User: The target is a gene transfer agent family protein from Pseudomonadota, possibly just one domain of it.

Target sequence: MEARHPSRVAIRREVQMASDATTFRTFFGDRERVLKLNPNLAMELERATGTGISTLSKRVFGAQFYYRDLTETIRLGLIGGGETPERAAELIRTYVTDRPLSEVVPLAAGVLSALMLGSKPDEATPDDA

Starting binder, a 93-residue minibinder: MSSFLAAYLNILYRAIDNVEGLSEEEKESVKKKFKKRFEKGLTKEEIEKLESLISSFFLAVLDDDEEEAMKFLDKLLDFVEETEEEEEEEEEQ

Here is the predicted structure of the unmutated complex.
Amino acid sequence: MEARHPSRVAIRREVQMASDATTFRTFFGDRERVLKLNPNLAMELERATGTGISTLSKRVFGAQFYYRDLTETIRLGLIGGGETPERAAELIRTYVTDRPLSEVVPLAAGVLSALMLGSKPDEATPDDA
Amino acid sequence: MSSFLAAYLNILYRAIDNVEGLSEEEKESVKKKFKKRFEKGLTKEEIEKLESLISSFFLAVLDDDEEEAMKFLDKLLDFVEETEEEEEEEEEQ
């Protein structure tokens, strides 16, 4: 058998697909952004909302959410997508505060749906409109 | 398509991908119908009904309740067909 290392492309595709499975890509504020809850941020979200991620998801999708359920999900998702904590807080103040909840809920729901179910977001997100 | 409708389409796609009773071909067909309908836009009242149905569908998928998931998926498809027919009749007049 050849002594060649397995293709780095194949290893990177596998890691990239796993890494992308829980991302939520959306236009937010002034440009397209990626929101993601890595494990540490998911645990921080649990502390901020006082409940587990599964229950939080059921609150948001079941229309039983608290306001902080929405804003913390989006804020921490922004951080996981690459924003600094200071910038993420500013983005919430600028683009979420005072907006109708009908605009806010789908953003939080999107972040949680990606975390809970994953999948191939490229089938669902090429619409950057 | 508005940013929040795009978010709901994304949520729908993830939920559809997790319905075991659909073939890959059926999943593609259903996603295409939702995308086509969402691109035409929805009234405020239609968006409120849509949000409720999408949320119920997603929750059924999370609970691994295939029968309930299919029930709400069917309701979503009926909604799309009903609102699409109304739009087509208005455009032809």

Where is the site?

Model: It spans the target's helical stretches S57 to G62 and S102 to L117, the strand F24 to F27, and the loop G118 to K120. The binder meets it with helices 1 and 3. Every structure and binding outcome here is computed, not measured.

User: In binder helix 3, S55 touches target F61 and hydrogen-bonds to its backbone. Will S55N let the binder engage the target more strongly?

Model: No, less strongly, the model predicts. Asparagine keeps the contact but loses the hydrogen bond, which probably explains the drop. The starting design remains the current lead.

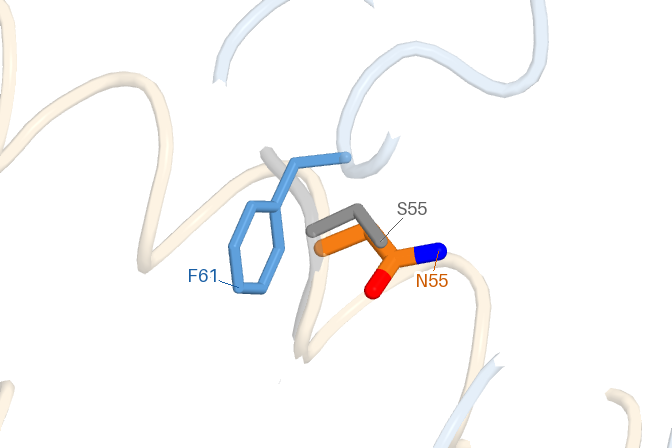
Close-up of S55N beside target F61, with the old side chain gray, the new one orange and target residues blue. In every panel, a dashed line is a polar contact in that particular model; the text counts only contacts that most of the models share.

User: Binder N10, in helix 1, rests on target F24, while K31 in helix 2 has no steady partner. Does the N10T, K31E design bind more tightly than the current lead?

Model: No, it is predicted to bind far less tightly. T10 still meets F24 and E31 stays unpaired, so the contacts don't explain it.

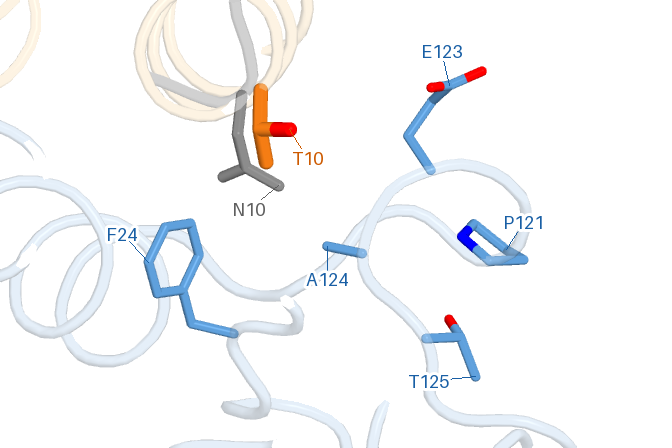
Close-up of N10T with target F24, P121 and E123.

User: In binder helix 1, F4 touches target P106. R14 lies against target S113, A114 and L117, and hydrogen-bonds to S119 and the backbones of T23 and G118. What's the verdict on F4H with R14T?

Model: Unfavorable: much weaker predicted binding. H4 keeps P106 and adds target E103, but T14 touches only L117. Threonine looks too short to replace arginine's hydrogen bonds, though the swaps aren't separated.

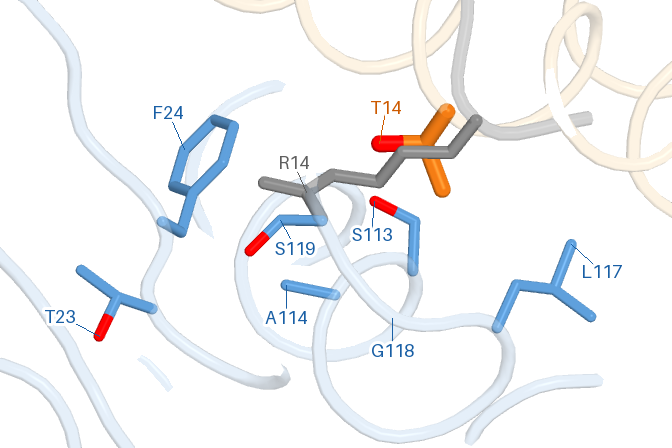
Close-up of R14T with target T23, S113, L117 and S119.

User: Binder I11, in helix 1, nestles among target F61, A109, G110 and S113. Binder V61, in helix 3, touches target L117, and K31 and K35 have no steady contact. Rate I11Y, K31N, K35R and V61Y together.

Model: They hurt badly in the prediction, leaving no reliable binding pose. Tyrosine may be too bulky for the space around position 11, but any of the swaps could contribute.

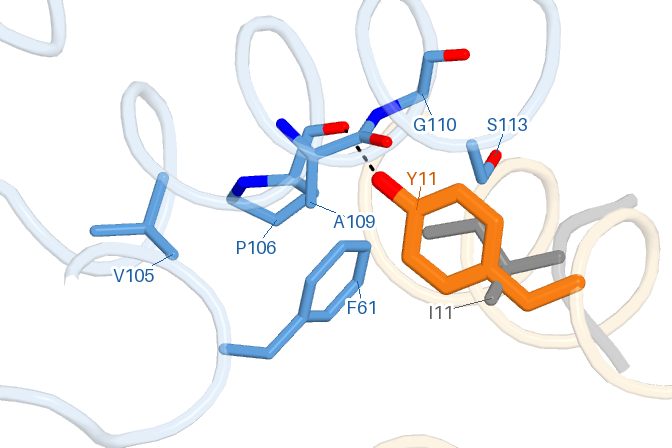
Close-up of I11Y with target F61, A109, G110 and S113.

User: Binder A7 touches target P106, N10 touches F24, Y13 has no steady partner, and S55 bonds to the F61 backbone. How do A7D, N10Q, Y13N and S55N change affinity?

Model: They probably raise it, and this design becomes the current lead. D7 and Q10 both touch target F24, with D7 hydrogen-bonding to T26 and Q10 to the R25 backbone. N13 stays free, N55 touches F61, and binder D17 now reaches target K120. Since S55N alone was unfavorable, the new polar grip on the strand is the likelier source of the gain.

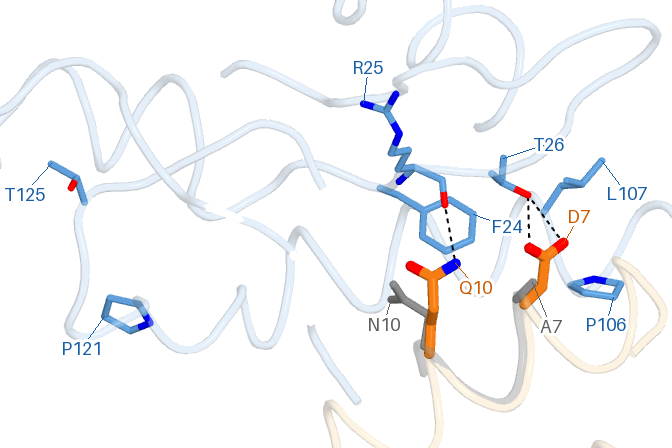
Close-up of A7D and N10Q with target F24, R25 and T26.

User: Binder Y8 touches target P106, R14 has its hydrogen bonds, N18 touches L117, and E51 grazes V105. Are Y8D, R14F, N18E and E51K a good idea for binding?

Model: A bad idea: predicted binding drops sharply, with no trustworthy pose. Phenylalanine cannot make arginine's bonds, and the new acids would face nonpolar partners. Either could matter.

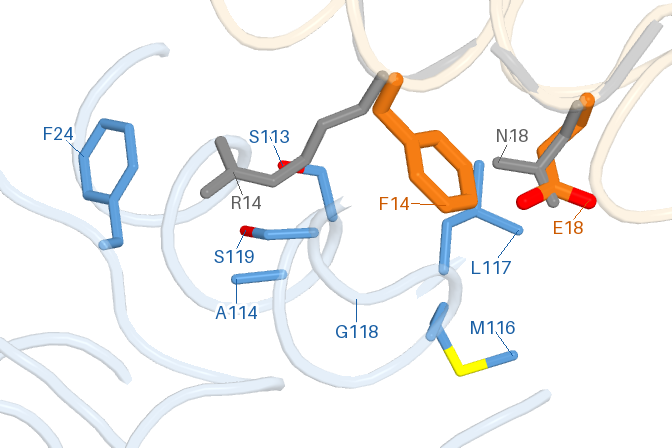
Close-up of R14F and N18E, laid onto the earlier design's pose, with target S113, L117 and S119.

User: Binder Q10 bonds to the target's R25 backbone, and R14 to T23, G118 and S119. Will Q10E with R14P strengthen engagement?

Model: No, it is modelled as far weaker. E10 keeps F24 but loses its bond, and P14 only brushes L117 to S119. Binder D17 and N18 lose their contacts too, although F4 gains target E103. Proline may also distort helix 1.

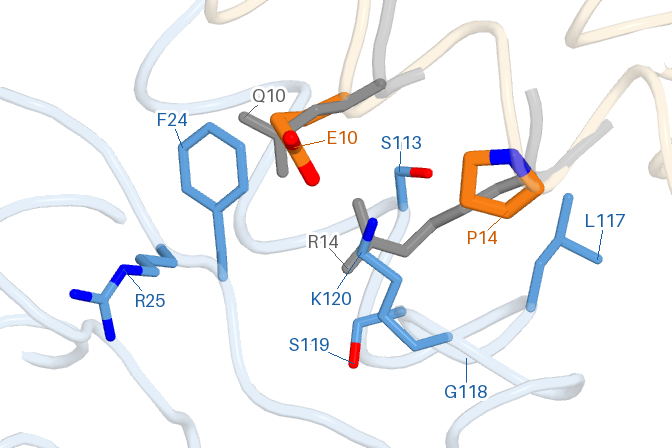
Close-up of R14P and Q10E with target F24, R25, L117 and S119.

User: In binder helix 3, L59 touches target K58 and F61, and L62 touches M116 and L117. Binder E24 has no steady contact, and R14 is bonded as before. Does the R14M, E24L, L59K, L62M design bind more tightly?

Model: No, far less tightly by prediction, and its placement is uncertain. Methionine lacks arginine's hydrogen-bond donors, and K59 would put a positive charge beside target K58. Neither suspect is isolated.

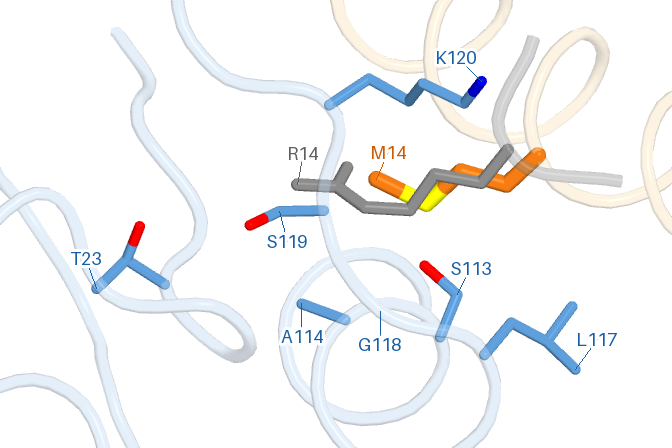
Close-up of R14M with target T23, S113, G118 and S119.

User: Binder I11 sits by target F61, A109, G110 and S113. Binder D17 touches K120, N55 touches F61, and V61 touches L117. What's the verdict on I11F, D17E, N55M and V61I?

Model: Unfavorable: much weaker computed binding. F11 shifts toward P106, losing F61 and S113, and E17 loses K120. M55 adds A109, I61 keeps L117, and binder L62 trades L117 for F61. A ring at position 11 may fit poorly, as suspected with tyrosine.

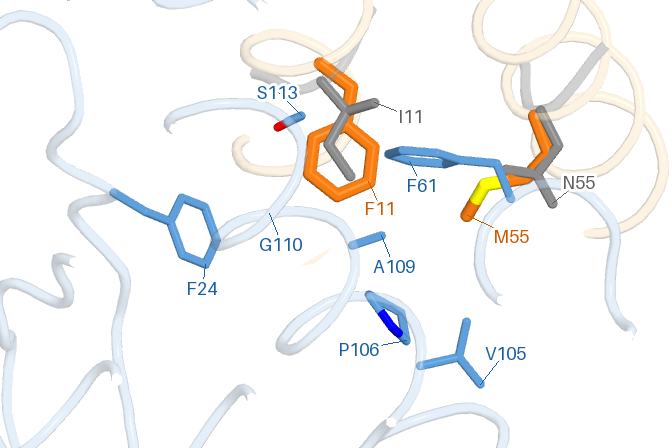
Close-up of I11F and N55M with target F61, P106, A109 and S113.

User: Binder R14 touches target S113 and A114 and bonds to T23, G118 and S119. Rate R14Y alone.

Model: It hurts predicted binding. Tyrosine lies against S113, A114, L117 and S119 but makes none of those hydrogen bonds. Binder D17 gains a salt bridge to K120, while L62 loses L117. This single swap suggests that filling the space cannot replace arginine's polar contacts.

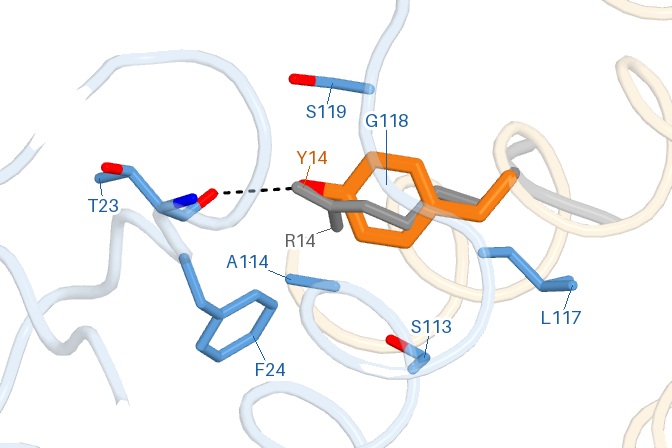
Close-up of R14Y with target T23, S113, L117 and S119.

User: In binder helix 1, D17 touches target K120 and N18 touches L117. How do D17E and N18L change affinity?

Model: They probably lower it. E17 forms a salt bridge with K120 and L18 keeps L117, but binder R14 loses its S119 bond and L62 leaves L117. Those losses may outweigh an exposed charge pair.

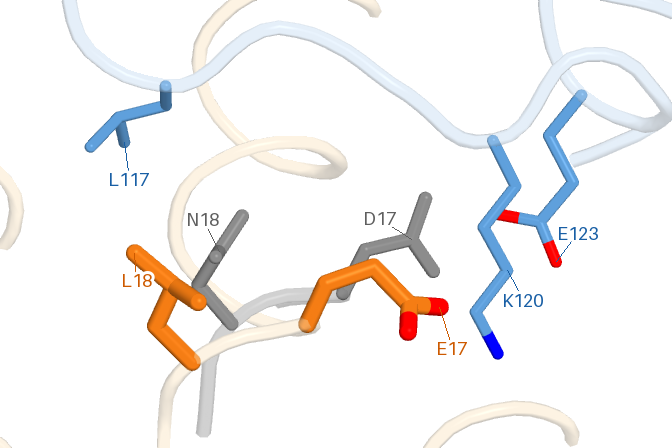
Close-up of D17E and N18L with target L117, K120 and E123.

User: Binder D7 touches target F24 and bonds to T26, R14 has its bonds, N18 touches L117, and E51 grazes V105. Good idea or bad: D7L, R14Y, N18L and E51L?

Model: Bad; predicted binding falls steeply, and no dependable pose emerges. R14Y alone cost less, so the other swaps seem to add damage, perhaps because leucine cannot bond to T26.

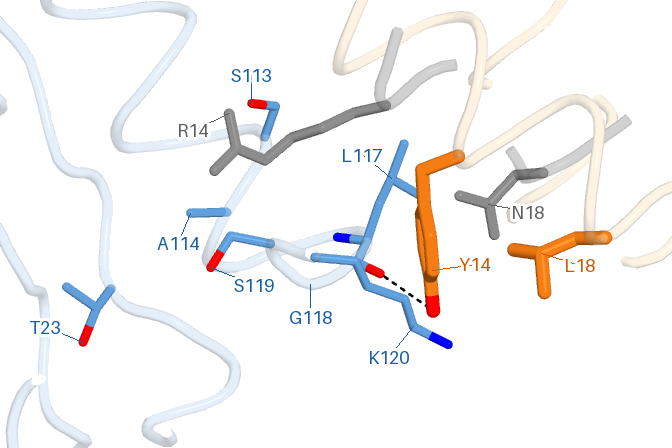
Close-up of R14Y and N18L with target T23, L117 and S119.

User: Binder I11 sits by target A109 and G110, N18 touches L117, N55 touches F61, and L62 touches M116 and L117. Will I11M, N18V, N55V and L62A strengthen engagement?

Model: No, it is expected to be far weaker, with no convincing pose. Alanine would strip away much of L62's nonpolar surface, and methionine may fit worse than isoleucine, but the cause is unresolved.

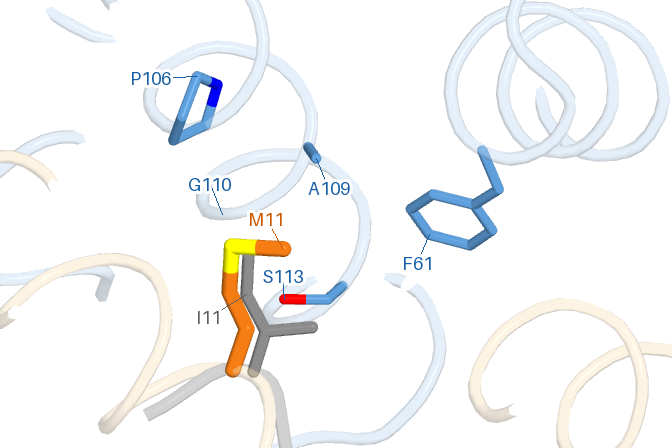
Close-up of I11M with target F61, A109, G110 and S113.

User: Binder F4 touches target P106, and binder F58, in helix 3, touches F61, S113 and L117. Does the F4H, F58I design bind more tightly?

Model: No, about as tightly in the model, so the current lead stays. H4 keeps P106, while I58 keeps only F61. Binder I11 loses F61, but L62 gains it, and R14 and N18 add bonds to the target's A21 and L117 backbones, perhaps compensating. This also points toward R14T as the trouble in the earlier F4H design.

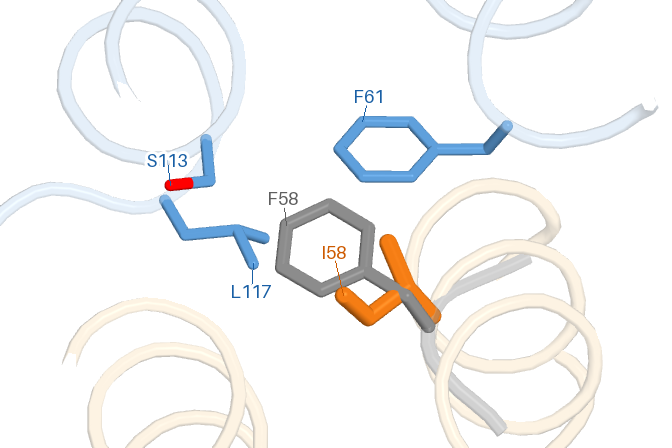
Close-up of F58I with target F61, S113 and L117.

User: What's the verdict on F4V alone, replacing the binder ring that touches target P106?

Model: Favorable: stronger predicted binding, making this the current lead. V4 touches both E103 and P106, though binder R14 loses its S119 bond and D17 loses K120. A compact side chain may settle better here, but the contacts don't clearly explain the gain.

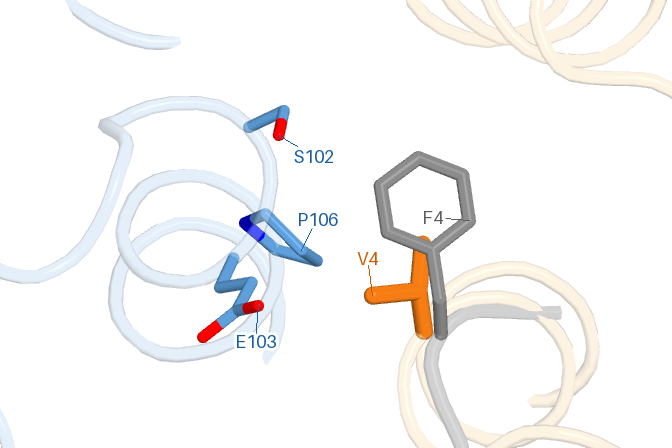
Close-up of F4V with target S102, E103 and P106.

User: Binder S3 now bonds to the target's F27 backbone, V4 touches E103 and P106, R14 bonds to T23, and N55 touches F61. Rate S3M, V4F, R14V and N55Y.

Model: They hurt greatly, by prediction. M3 and V14 still touch the target but lack the hydrogen bonds, and F4 keeps only E103. Y55 adds V105 and A109, while binder I11 loses F61. The lost bonds and the reversal of F4V probably both count.

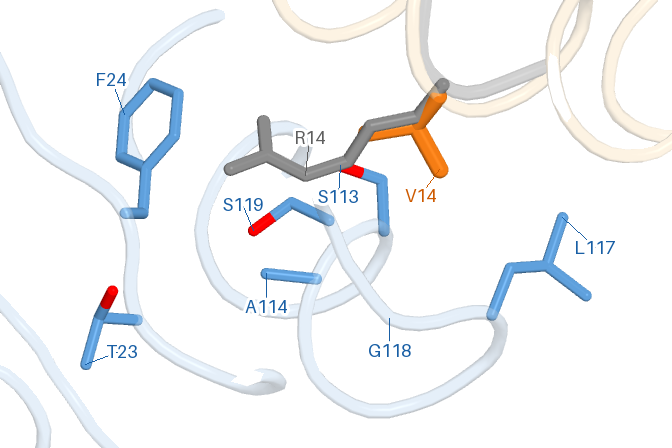
Close-up of R14V with target T23, S113, L117 and S119.

User: Binder D7 touches target F24 and P106 and bonds to T26, and binder F58 touches F61, S113 and L117. How do D7N and F58W change affinity?

Model: They probably raise it, giving a new current lead. N7 keeps the same contacts. W58 adds target S57 and M116 and hydrogen-bonds to S113. Binder R14 gains the A21 backbone, L117 and G118, while N18 and L62 slip from L117. Tryptophan's broad ring and NH plausibly suit this patch, though losing aspartate's charge could also help.

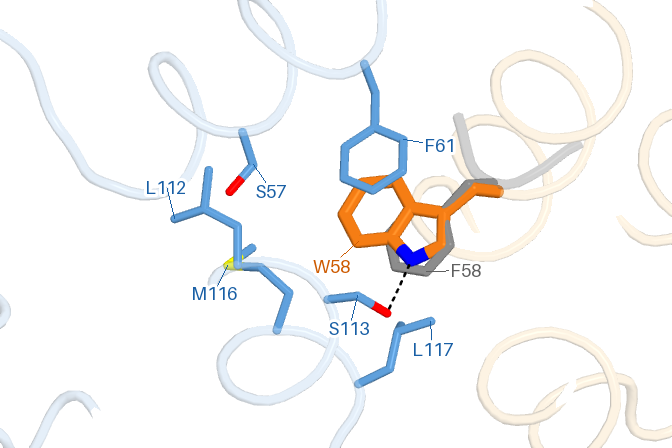
Close-up of F58W with target S57, F61, S113 and M116.

User: Binder Q10 bonds to the target's R25 backbone, N18 grazes L117 and G118, K27 sits near the like-charged K120, and L62 touches K58 and M116. Are Q10I, N18I, K27R and L62S a good idea?

Model: No; modelled binding drops heavily and the pose becomes unreliable. Isoleucine cannot supply Q10's bond, and serine gives up L62's nonpolar bulk, either of which might be responsible.

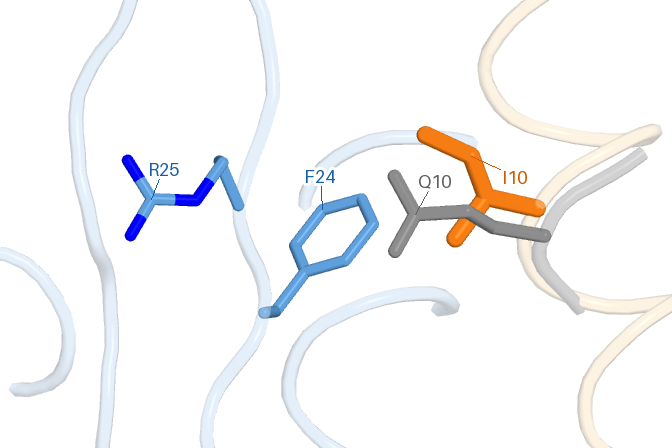
Close-up of Q10I with target F24 and R25.

User: Binder A15 grazes target L117, and W58 spans S57, F61, S113, M116 and L117. Will A15G with W58M strengthen engagement?

Model: No, it is predicted to stay about the same, so the current lead holds. G15 still grazes L117, and M58 keeps only F61. Binder N18 regains L117 and L59 reaches target G62, while R14 loses A21, L62 loses K58, and E28 nears the like-charged target D122. The contacts don't explain the tie, but tryptophan seems dispensable.

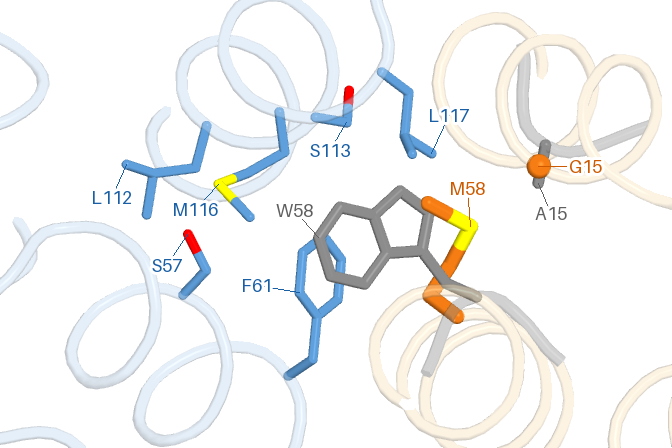
Close-up of W58M and A15G with target F61, S113, M116 and L117.

User: Which design is best overall?

Model: The one carrying F4V, A7N, N10Q, Y13N, S55N and F58W. It has a confidently modelled interface and far stronger predicted binding than the start.

Final sequence: MSSVLANYLQILNRAIDNVEGLSEEEKESVKKKFKKRFEKGLTKEEIEKLESLINSFWLAVLDDDEEEAMKFLDKLLDFVEETEEEEEEEEEQ

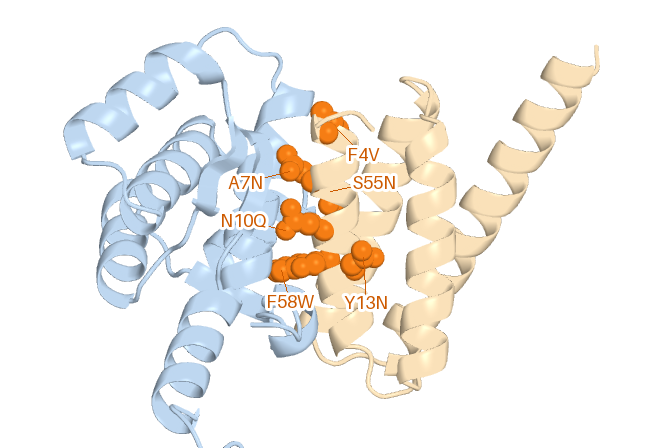
The whole final complex, with the target pale blue, the binder pale orange, and side chains that differ from the start as orange spheres.

User: What does this target want from a binder?

Model: The predictions favor arginine at binder position 14, bonding to the target's A21, T23 and G118 backbones and to S119. Every design replacing it fares worse. They also favor isoleucine at 11 against target A109 and G110, although its replacements all came with other swaps. Asparagine or aspartate at 7 and glutamine at 10 suit the target strand, and compact valine at 4 outperforms phenylalanine.

In helix 3, they favor nonpolar residues at binder positions 58, 59, 61 and 62, covering target F61, M116 and L117, with binder D63 pairing with target K58. The best design has tryptophan at 58, but smaller nonpolar residues appear tolerated. The swaps to avoid, on these predictions, are rings at 11, small residues at 62, and those that trade the hydrogen bonds at 7, 10 or 14 for nonpolar contact.